A leucine on one of the target's helices stood out in this site, because side chains from both the first and third helices of the binder converged on it. The target was an ArnR1-like winged helix-turn-helix domain-containing protein from Nitrososphaerota, and the binder was a 79-residue minibinder. None of the designs was made or assayed, and all structures and binding effects were computed.

Target sequence: MKTLTDNNKQKSKPYLGIVEYLDFLLEATKKVNPTLRNVATVAKTISKYKYFETKSQLNKKLPKTMQYPTFNFILDYLQKTNMIQLNPDGSIVWIYPTNQKLKKRISQAKSL

Starting binder: MSEEEREDYIFDFSILYQMYKDAEEYLKEKGKIEKAKRMKKYKNELLKLIKKIAENKISAEEADKLWDEAEKIFYDILN

Predicted starting complex, target first:
């Protein structure tokens, strides 16, 4: 029974780094074509509220309806790039140090 | 544009900057050095854009056009 489950178990380590995730993004771009605007929108929403108890609560706060496949894809990207944390209880936390990153980037632009 | 609009655009372009930075690292890891250099070039252009937005030198219409261009360039390099 369910030898596929055993194979998935052995292959369930696909999120080892940014490289594997960008391979996945390229494949999704060919099929679904998610916009980088959508990524920025989800990130901005989580950054403004800092915490959501559930994905559903976050999805309801988005300015435009987003289909769950696209939404889940974006959440996975944000987690893999350490902008958010998805907790085992289903909650979502903004962990990216936004103000420090923005200040650093502006400072780097001035030196150019 | 208003201060609130500028903050929104700066946030958005900072996310795009991070995506370019991640893609630069990805391309280096895959041995695609010339594509990685292109990502780095446009990543640095995004810093200049963020500065101009902070200085209120870019209209919302111009920022929207530049976003569309940067998104197209991003995928053109990756493909």
């Amino acid at each position: 029974m369910k030898t596929l489950t055993d194979n998935n178990k052995q292959k369930s380590k696909p999120y080892l780094g940014i490289v594997e995730y960008l391979d996945f993004l390229l494949e999704a771009t060919k099929k679904v074509n998610p916009t980088l605007r959508n990524v920025a929108t989800v990130a901005k929403t989580i950054s403004k509220y800092k915490y959501f108890e559930t994905k559903s609560q976050l999805n309801k706060k988005l300015p435009k309806t987003m289909q769950y496949p696209t939404f889940n894809f974006i959440l996975d990207y944000l987690q893999k790039t350490n902008m958010i944390q998805l907790n085992p209880d289903g909650s979502i936390v903004w962990i990216y140090p936004t103000n420090q990153k923005l200040k650093k980037r502006i400072s780097q632009a001035k030196s150019l | 544009m208003s201060e609130e609009e500028r903050e929104d655009y700066i946030f958005d372009f900072s996310i795009l900057y991070q995506m370019y930075k991640d893609a630069e690292e990805y391309l280096k890891e895959k041995g695609k050095i010339e594509k990685a250099k292109r990502m780095k070039k446009y990543k640095n252009e995004l810093l200049k854009l963020i500065k101009k937005i902070a200085e209120n030198k870019i209209s919302a219409e111009e920022a929207d056009k530049l976003w569309d261009e940067a998104e197209k360039i991003f995928y053109d390099i990756l493909n």

Each variant was built on, and compared with, the best design so far, called the incumbent.

## Variant 1: I15K

Ile15, on the binder's first helix, rested against target Ala40, Ala43 and Met83. The sequence containing I15K was predicted to bind far more loosely and was discarded. It could not be placed reliably on the target, probably because a charged amine is costly to bury in a nonpolar patch.

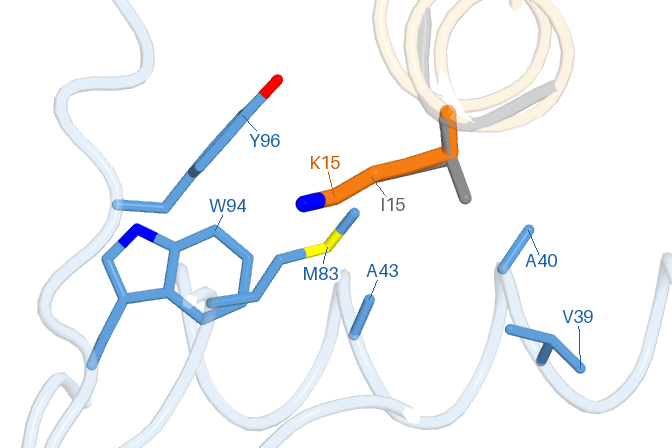
I15K laid onto the earlier design's pose, with the old side chain gray, the new one orange, and target residues including Ala40, Ala43 and Met83 blue. These views use one predicted model apiece and draw its polar contacts as dashes; the text counts only contacts that most of the models share.

## Variant 2: W67Y

Trp67, on the binder's third helix, covered target Leu36, Arg37 and Ala40. The modelled complex bearing W67Y was much looser than the incumbent's. Its geometry was uncertain, but the smaller phenol ring may have been unable to replace the broad indole surface.

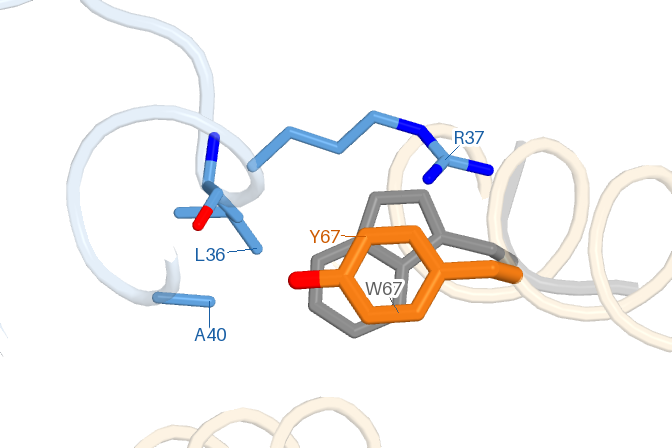
W67Y beside target Leu36, Arg37 and Ala40.

## Variant 3: E71I

Binder Glu71, one turn further along, touched target Leu36 and hydrogen-bonded to its backbone. The computed outcome for E71I was a large loss, with no dependable binding arrangement. An isoleucine side chain cannot form that hydrogen bond, and its hydrophobicity apparently did not compensate.

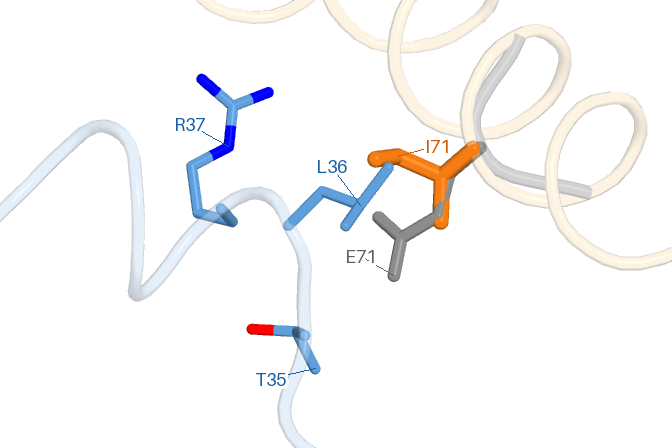
E71I laid onto the earlier design's pose, near target Thr35, Leu36 and Arg37.

## Variant 4: L47F+E71K+L78V

On the binder, Leu47 of the second helix met target Arg105 and Ala109, Glu71 bonded to the backbone of target Leu36, and Leu78 touched target Leu26. After L47F+E71K+L78V, predicted affinity fell steeply, and the binder's placement was unresolved. Losing the Glu71 hydrogen bond may again have contributed, although the mutations could not be separated here.

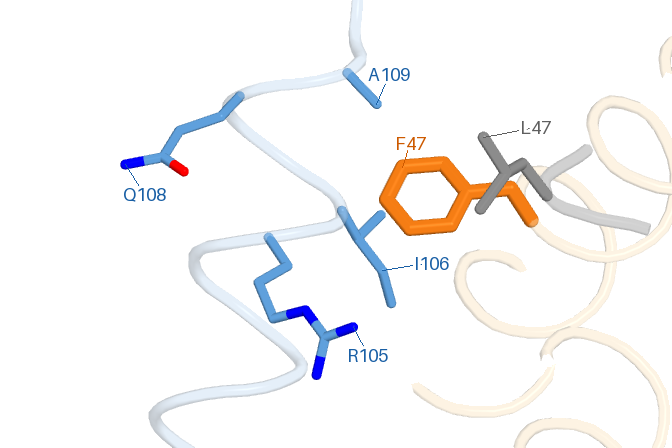
L47F near target Arg105, Ile106 and Ala109.

## Variant 5: F11Y+D64E+W67L

Binder Phe11 sat among target Ala43, Lys44, Ser47, Trp94 and Thr98. On the binder's third helix, Asp64 grazed target Arg37, and Trp67 lay over target Leu36, Arg37 and Ala40. F11Y+D64E+W67L was evaluated for binding, and the prediction was strongly unfavorable. No trustworthy complex emerged. A hydroxyl forced into the Phe11 pocket and the removal of the indole were both plausible causes.

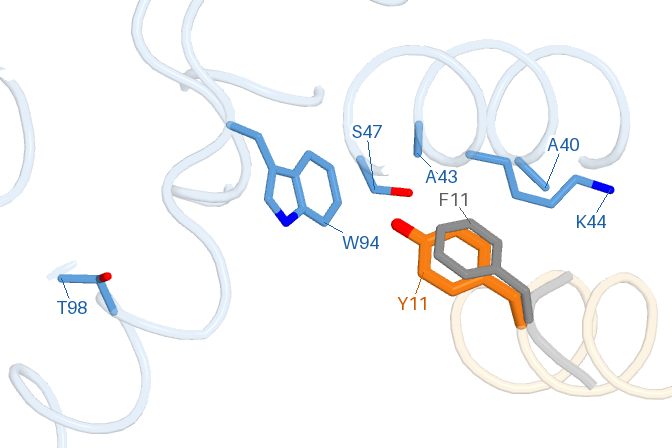
F11Y among target Ala43, Lys44, Ser47, Trp94 and Thr98.

## Variant 6: N44M

Asn44, on the binder's second helix, only brushed target Leu112. Against the incumbent, N44M roughly tied on predicted binding and was not kept. The methionine lay against Leu112, while binder Gln18 lost its hydrogen bond to target Tyr96. These changes may have cancelled, or neither mattered much.

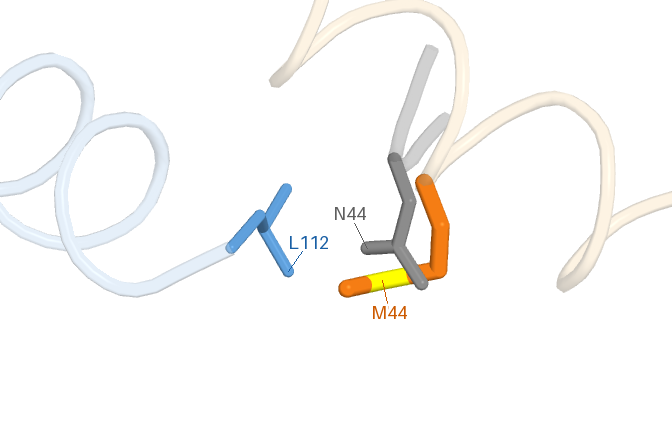
N44M beside target Leu112.

## Variant 7: K30T

Lys30, late in the binder's first helix, formed a salt bridge with target Asp23. The sequence containing K30T was predicted to bind about as tightly as the incumbent, which stayed in place. Threonine made no lasting target contact, suggesting that the bridge was dispensable, as ion pairs exposed to water often are.

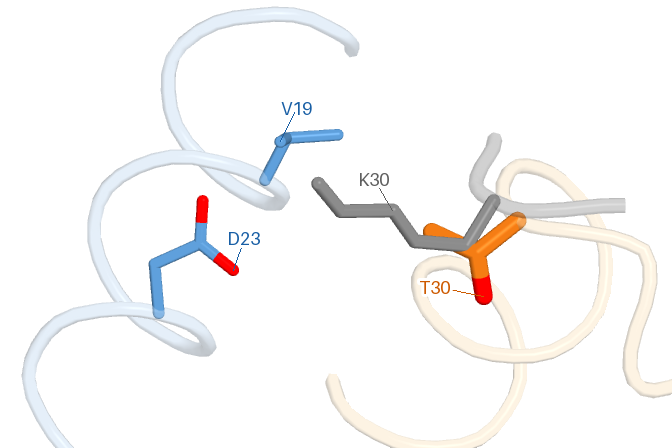
K30T near target Val19 and Asp23.

## Variant 8: D22Y+Y26W+Y75N

Binder Asp22 touched target Ile18 and hydrogen-bonded to target Tyr77. Binder Tyr26 lay across target Val19, Leu22, Asp23 and Leu26, bonding to Asp23, while binder Tyr75 met target Thr29 and Leu36 and bonded to the Pro34 backbone. The complex bearing D22Y+Y26W+Y75N was expected to be far looser than the incumbent's. Its structure remained undefined. Two enlarged side chains on neighbouring turns could have crowded the interface, but no single mutation could be blamed.

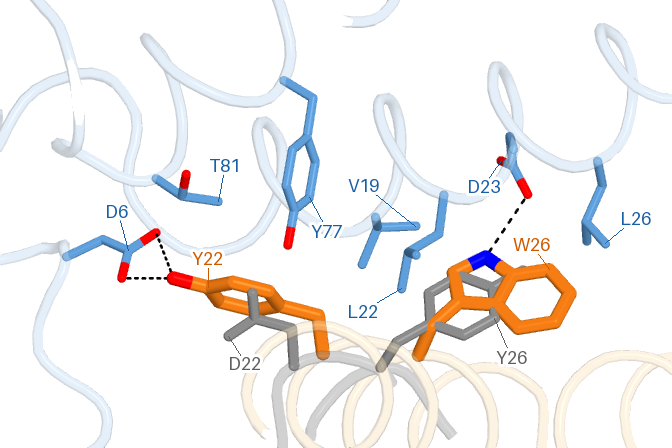
Y26W and D22Y with target Val19, Leu22, Asp23, Leu26 and Tyr77.

## Variant 9: Q18P+M19L+Y75F

Binder Gln18 touched target Met83 and hydrogen-bonded to target Tyr96 and Arg105. Its neighbour Met19 reached target Leu36, Val39 and Tyr77, and binder Tyr75 engaged target Thr29, Pro34 and Leu36. The predicted outcome for Q18P+M19L+Y75F, relative to the incumbent, was a heavy loss.

Of those target partners, the proline kept only Met83, the leucine only Tyr77, and the phenylalanine Thr29 and Leu36. Proline may have distorted the first helix, though the lost packing and hydrogen bonds could also have contributed.

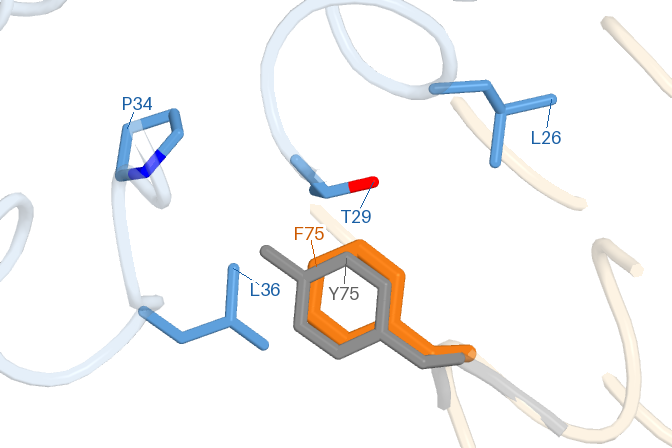
Y75F near target Thr29, Pro34 and Leu36.

## Variant 10: S14G+L47Y+I50V

Binder Ser14 skimmed target Leu102 and Arg105, binder Leu47 leaned on target Arg105 and Ala109, and binder Ile50 just reached target Ile106. After S14G+L47Y+I50V, the binder showed a loss in computed affinity.

Glycine still grazed Leu102, tyrosine retained only Arg105, and valine settled against Ile106. Binder Tyr17 and Gln18 both lost their interactions with target Arg105, and binder Lys48 left target Leu112. Either glycine's flexibility or tyrosine's bulk could have unsettled this region.

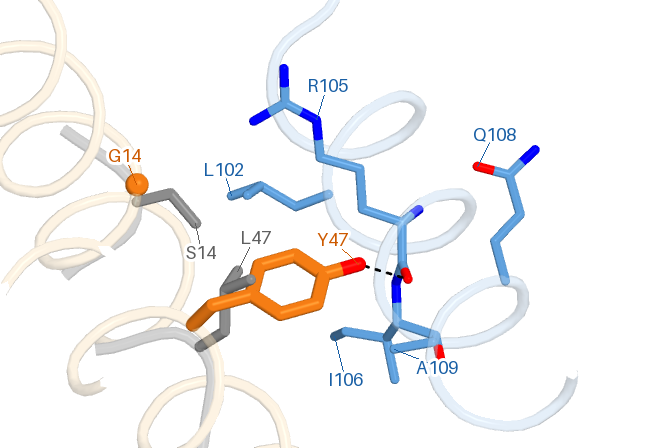
L47Y and S14G near target Leu102, Arg105, Ile106 and Ala109.

## Variant 11: D64N

Binder Asp64 had only marginal contact with target Arg37. When D64N was evaluated, its predicted effect was neutral, and it was not adopted. Asparagine had no persistent partner, so the charge probably mattered little. Elsewhere, binder Met19 and Glu29 picked up target Tyr21 and Tyr15, respectively, and binder Gln18 lost its bond to target Tyr96.

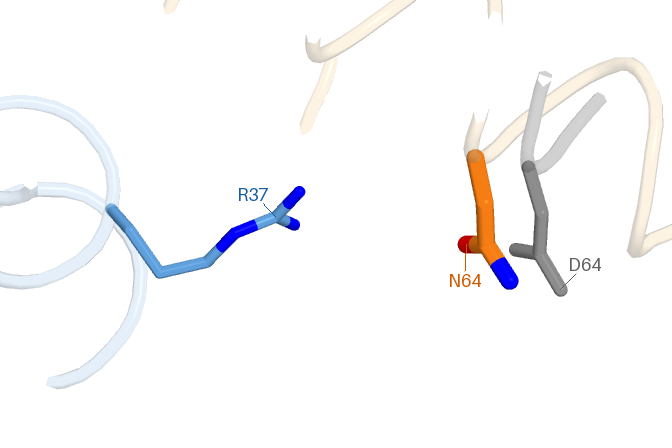
D64N beside target Arg37.

## Variant 12: L47F

Binder Leu47, lying against target Arg105 and Ala109, was now mutated alone. Against the incumbent, still the starting design, L47F lost on predicted binding.

The ring kept Ala109 but not Arg105. Binder Ile50 gained target Ile106, but binder Phe11, Gln18 and Asp22 lost interactions with target Thr98, Arg105 and Ile18, respectively. An aromatic ring here may have shifted the binder's seating, consistent with both earlier variants that placed one at this position.

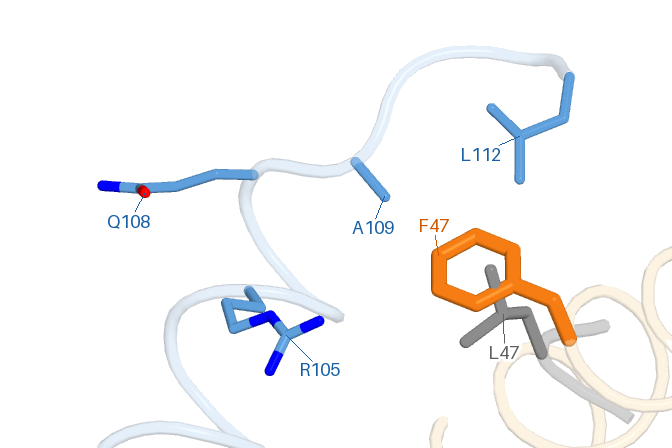
L47F with target Arg105, Gln108, Ala109 and Leu112.

## Variant 13: Q18I

Binder Gln18 lay against target Met83, with hydrogen bonds to target Tyr96 and Arg105. The sequence containing Q18I was predicted to bind more tightly and became the incumbent.

Isoleucine gave up the hydrogen bonds and made nonpolar contact with the same residues. A methionine, an aromatic ring and the aliphatic stem of an arginine all offer hydrophobic surface, which probably suited isoleucine better than an amide that had to shed water to bind.

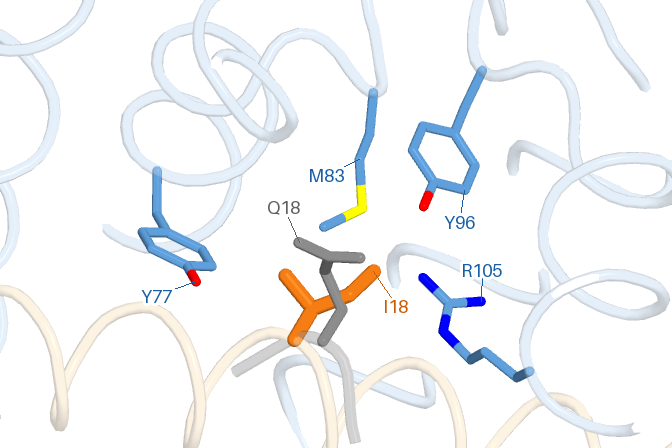
Q18I among target Tyr77, Met83, Tyr96 and Arg105.

## Variant 14: D8A+I15F+E29A

In the Q18I incumbent, binder Asp8 grazed target Lys44, binder Ile15 met target Ala40 and Ala43, and binder Glu29 had no stable partner. The modelled complex bearing D8A+I15F+E29A was far looser.

Binder Ala8 still grazed Lys44, and binder Ala29 touched target Tyr15. The phenylalanine added target Val39, Leu78 and Met83, yet binder Ile10, Phe11 and Met19 lost target Leu102, Thr98 and Val39, respectively. The larger ring may have displaced its neighbours, although its effect was not isolated.

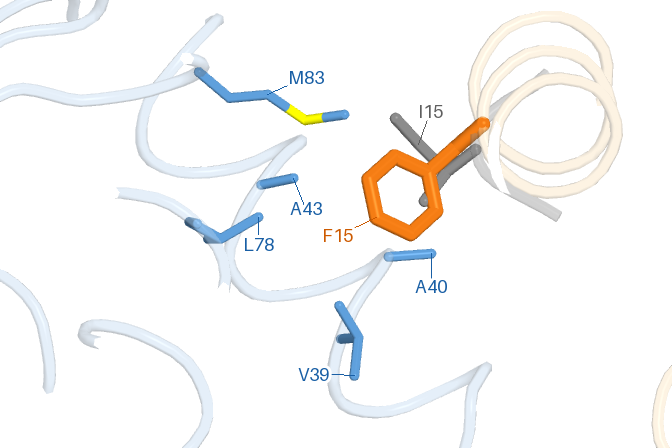
I15F against target Val39, Ala40, Ala43, Leu78 and Met83.

## Variant 15: Y26L

In the incumbent's model, binder Tyr26 rested on target Val19. The computed outcome for Y26L was a large loss. Leucine touched target Leu22 instead, while binder Asp22 and Lys48 parted from target Ile18 and Leu112, respectively. Tyrosine's reach and hydroxyl may have mattered, but these modest contact changes did not fully explain the size of the loss.

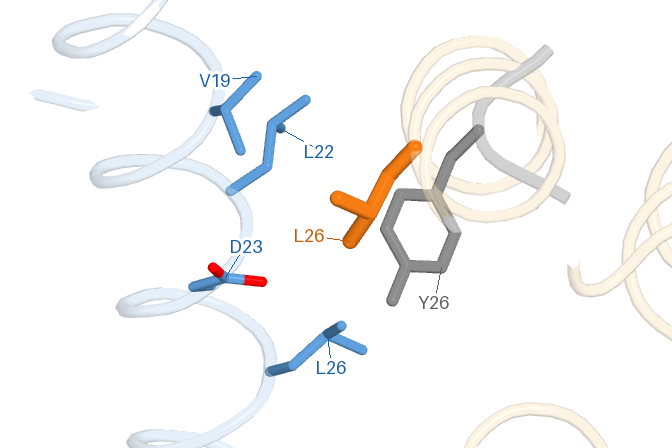
Y26L near target Val19, Leu22, Asp23 and Leu26.

## Variant 16: N44K

Binder Asn44 lay against target Leu112 in this incumbent. After N44K, predicted affinity was about level, and the mutation was left behind. Lysine made only glancing contact with Leu112. Together with N44M, this suggested that the position contributed little.

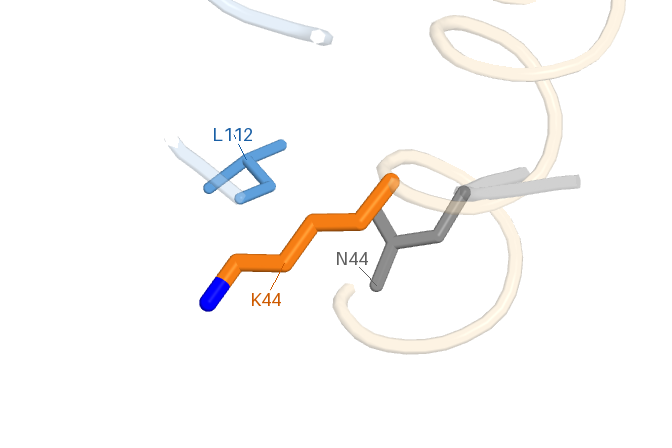
N44K beside target Leu112.

## Variant 17: S14F+K21E+Y75Q

Binder Ser14 touched target Arg105, binder Lys21 had no regular partner, and binder Tyr75 touched target Leu36. On evaluation, the prediction for S14F+K21E+Y75Q was favorable, and all three mutations were carried forward.

The phenylalanine spread over target Thr98, Lys101, Leu102 and Arg105, the glutamate formed a salt bridge with Arg105, and the glutamine made no sustained contact. Binder Ile50 replaced binder Ile10 against target Leu102, and binder Lys51 left target Ala109 and Lys110. Added burial and better charge complementarity plausibly outweighed the losses, but the credit belonged to the combination.

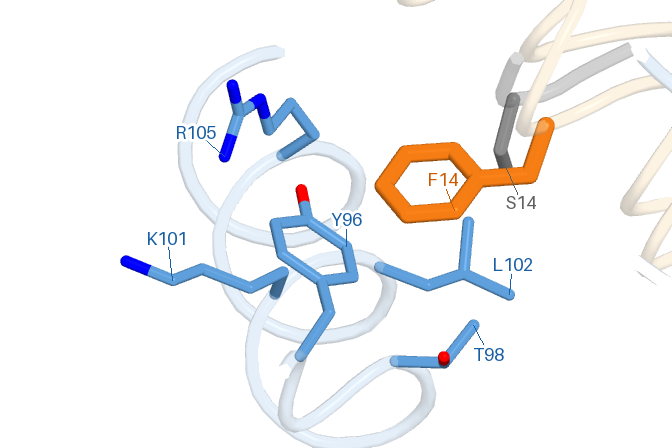
S14F among target Thr98, Lys101, Leu102 and Arg105.

## The resulting design

The best design combined Q18I with S14F+K21E+Y75Q. It was predicted to bind far better than the starting binder, and its interface was modelled with confidence.

Final sequence: MSEEEREDYIFDFFILYIMYEDAEEYLKEKGKIEKAKRMKKYKNELLKLIKKIAENKISAEEADKLWDEAEKIFQDILN

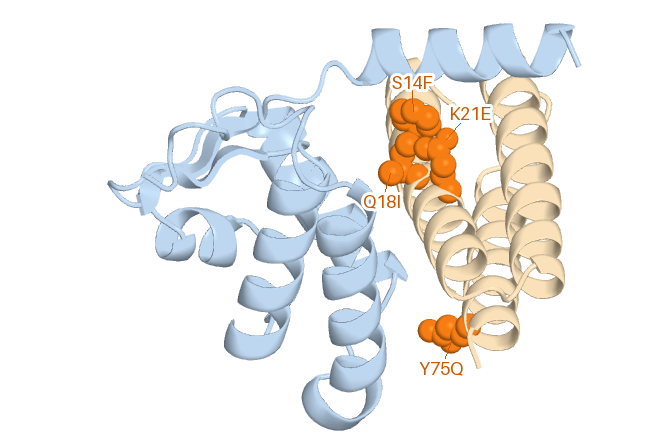
The whole final complex, with the target pale blue, the binder pale orange and the side chains that differ from the start shown as orange spheres.

## What the target wanted

The predictions favored a closely fitted hydrophobic face on the binder's first helix. This comprised Phe11 beside target Trp94, a compact Ile15 over target Ala40 and Ala43, a nonpolar Ile18 on target Met83, and a flexible Met19 reaching target Leu36. Further along the binder, Asp22 bonded to target Tyr77, and Tyr26 covered the patch around target Val19. An aromatic residue at binder position 14 and an acid at 21, both meeting target Arg105, were favored as part of one combination. On the binder's other helices, the preferences were an aliphatic Leu47 and, around target Leu36, a broad Trp67 and a hydrogen-bonding Glu71.

Binder positions 30, 44 and 64 tolerated the mutations tried, and Tyr75 was replaceable in the final combination. Single mutations argued against a positive charge at 15, leucine at 26, an aromatic ring at 47, a smaller ring at 67 and a nonpolar residue at 71. With less certainty, because they appeared only alongside other mutations, the predictions also disfavored proline within the first helix and larger side chains at 11, 15 and 22.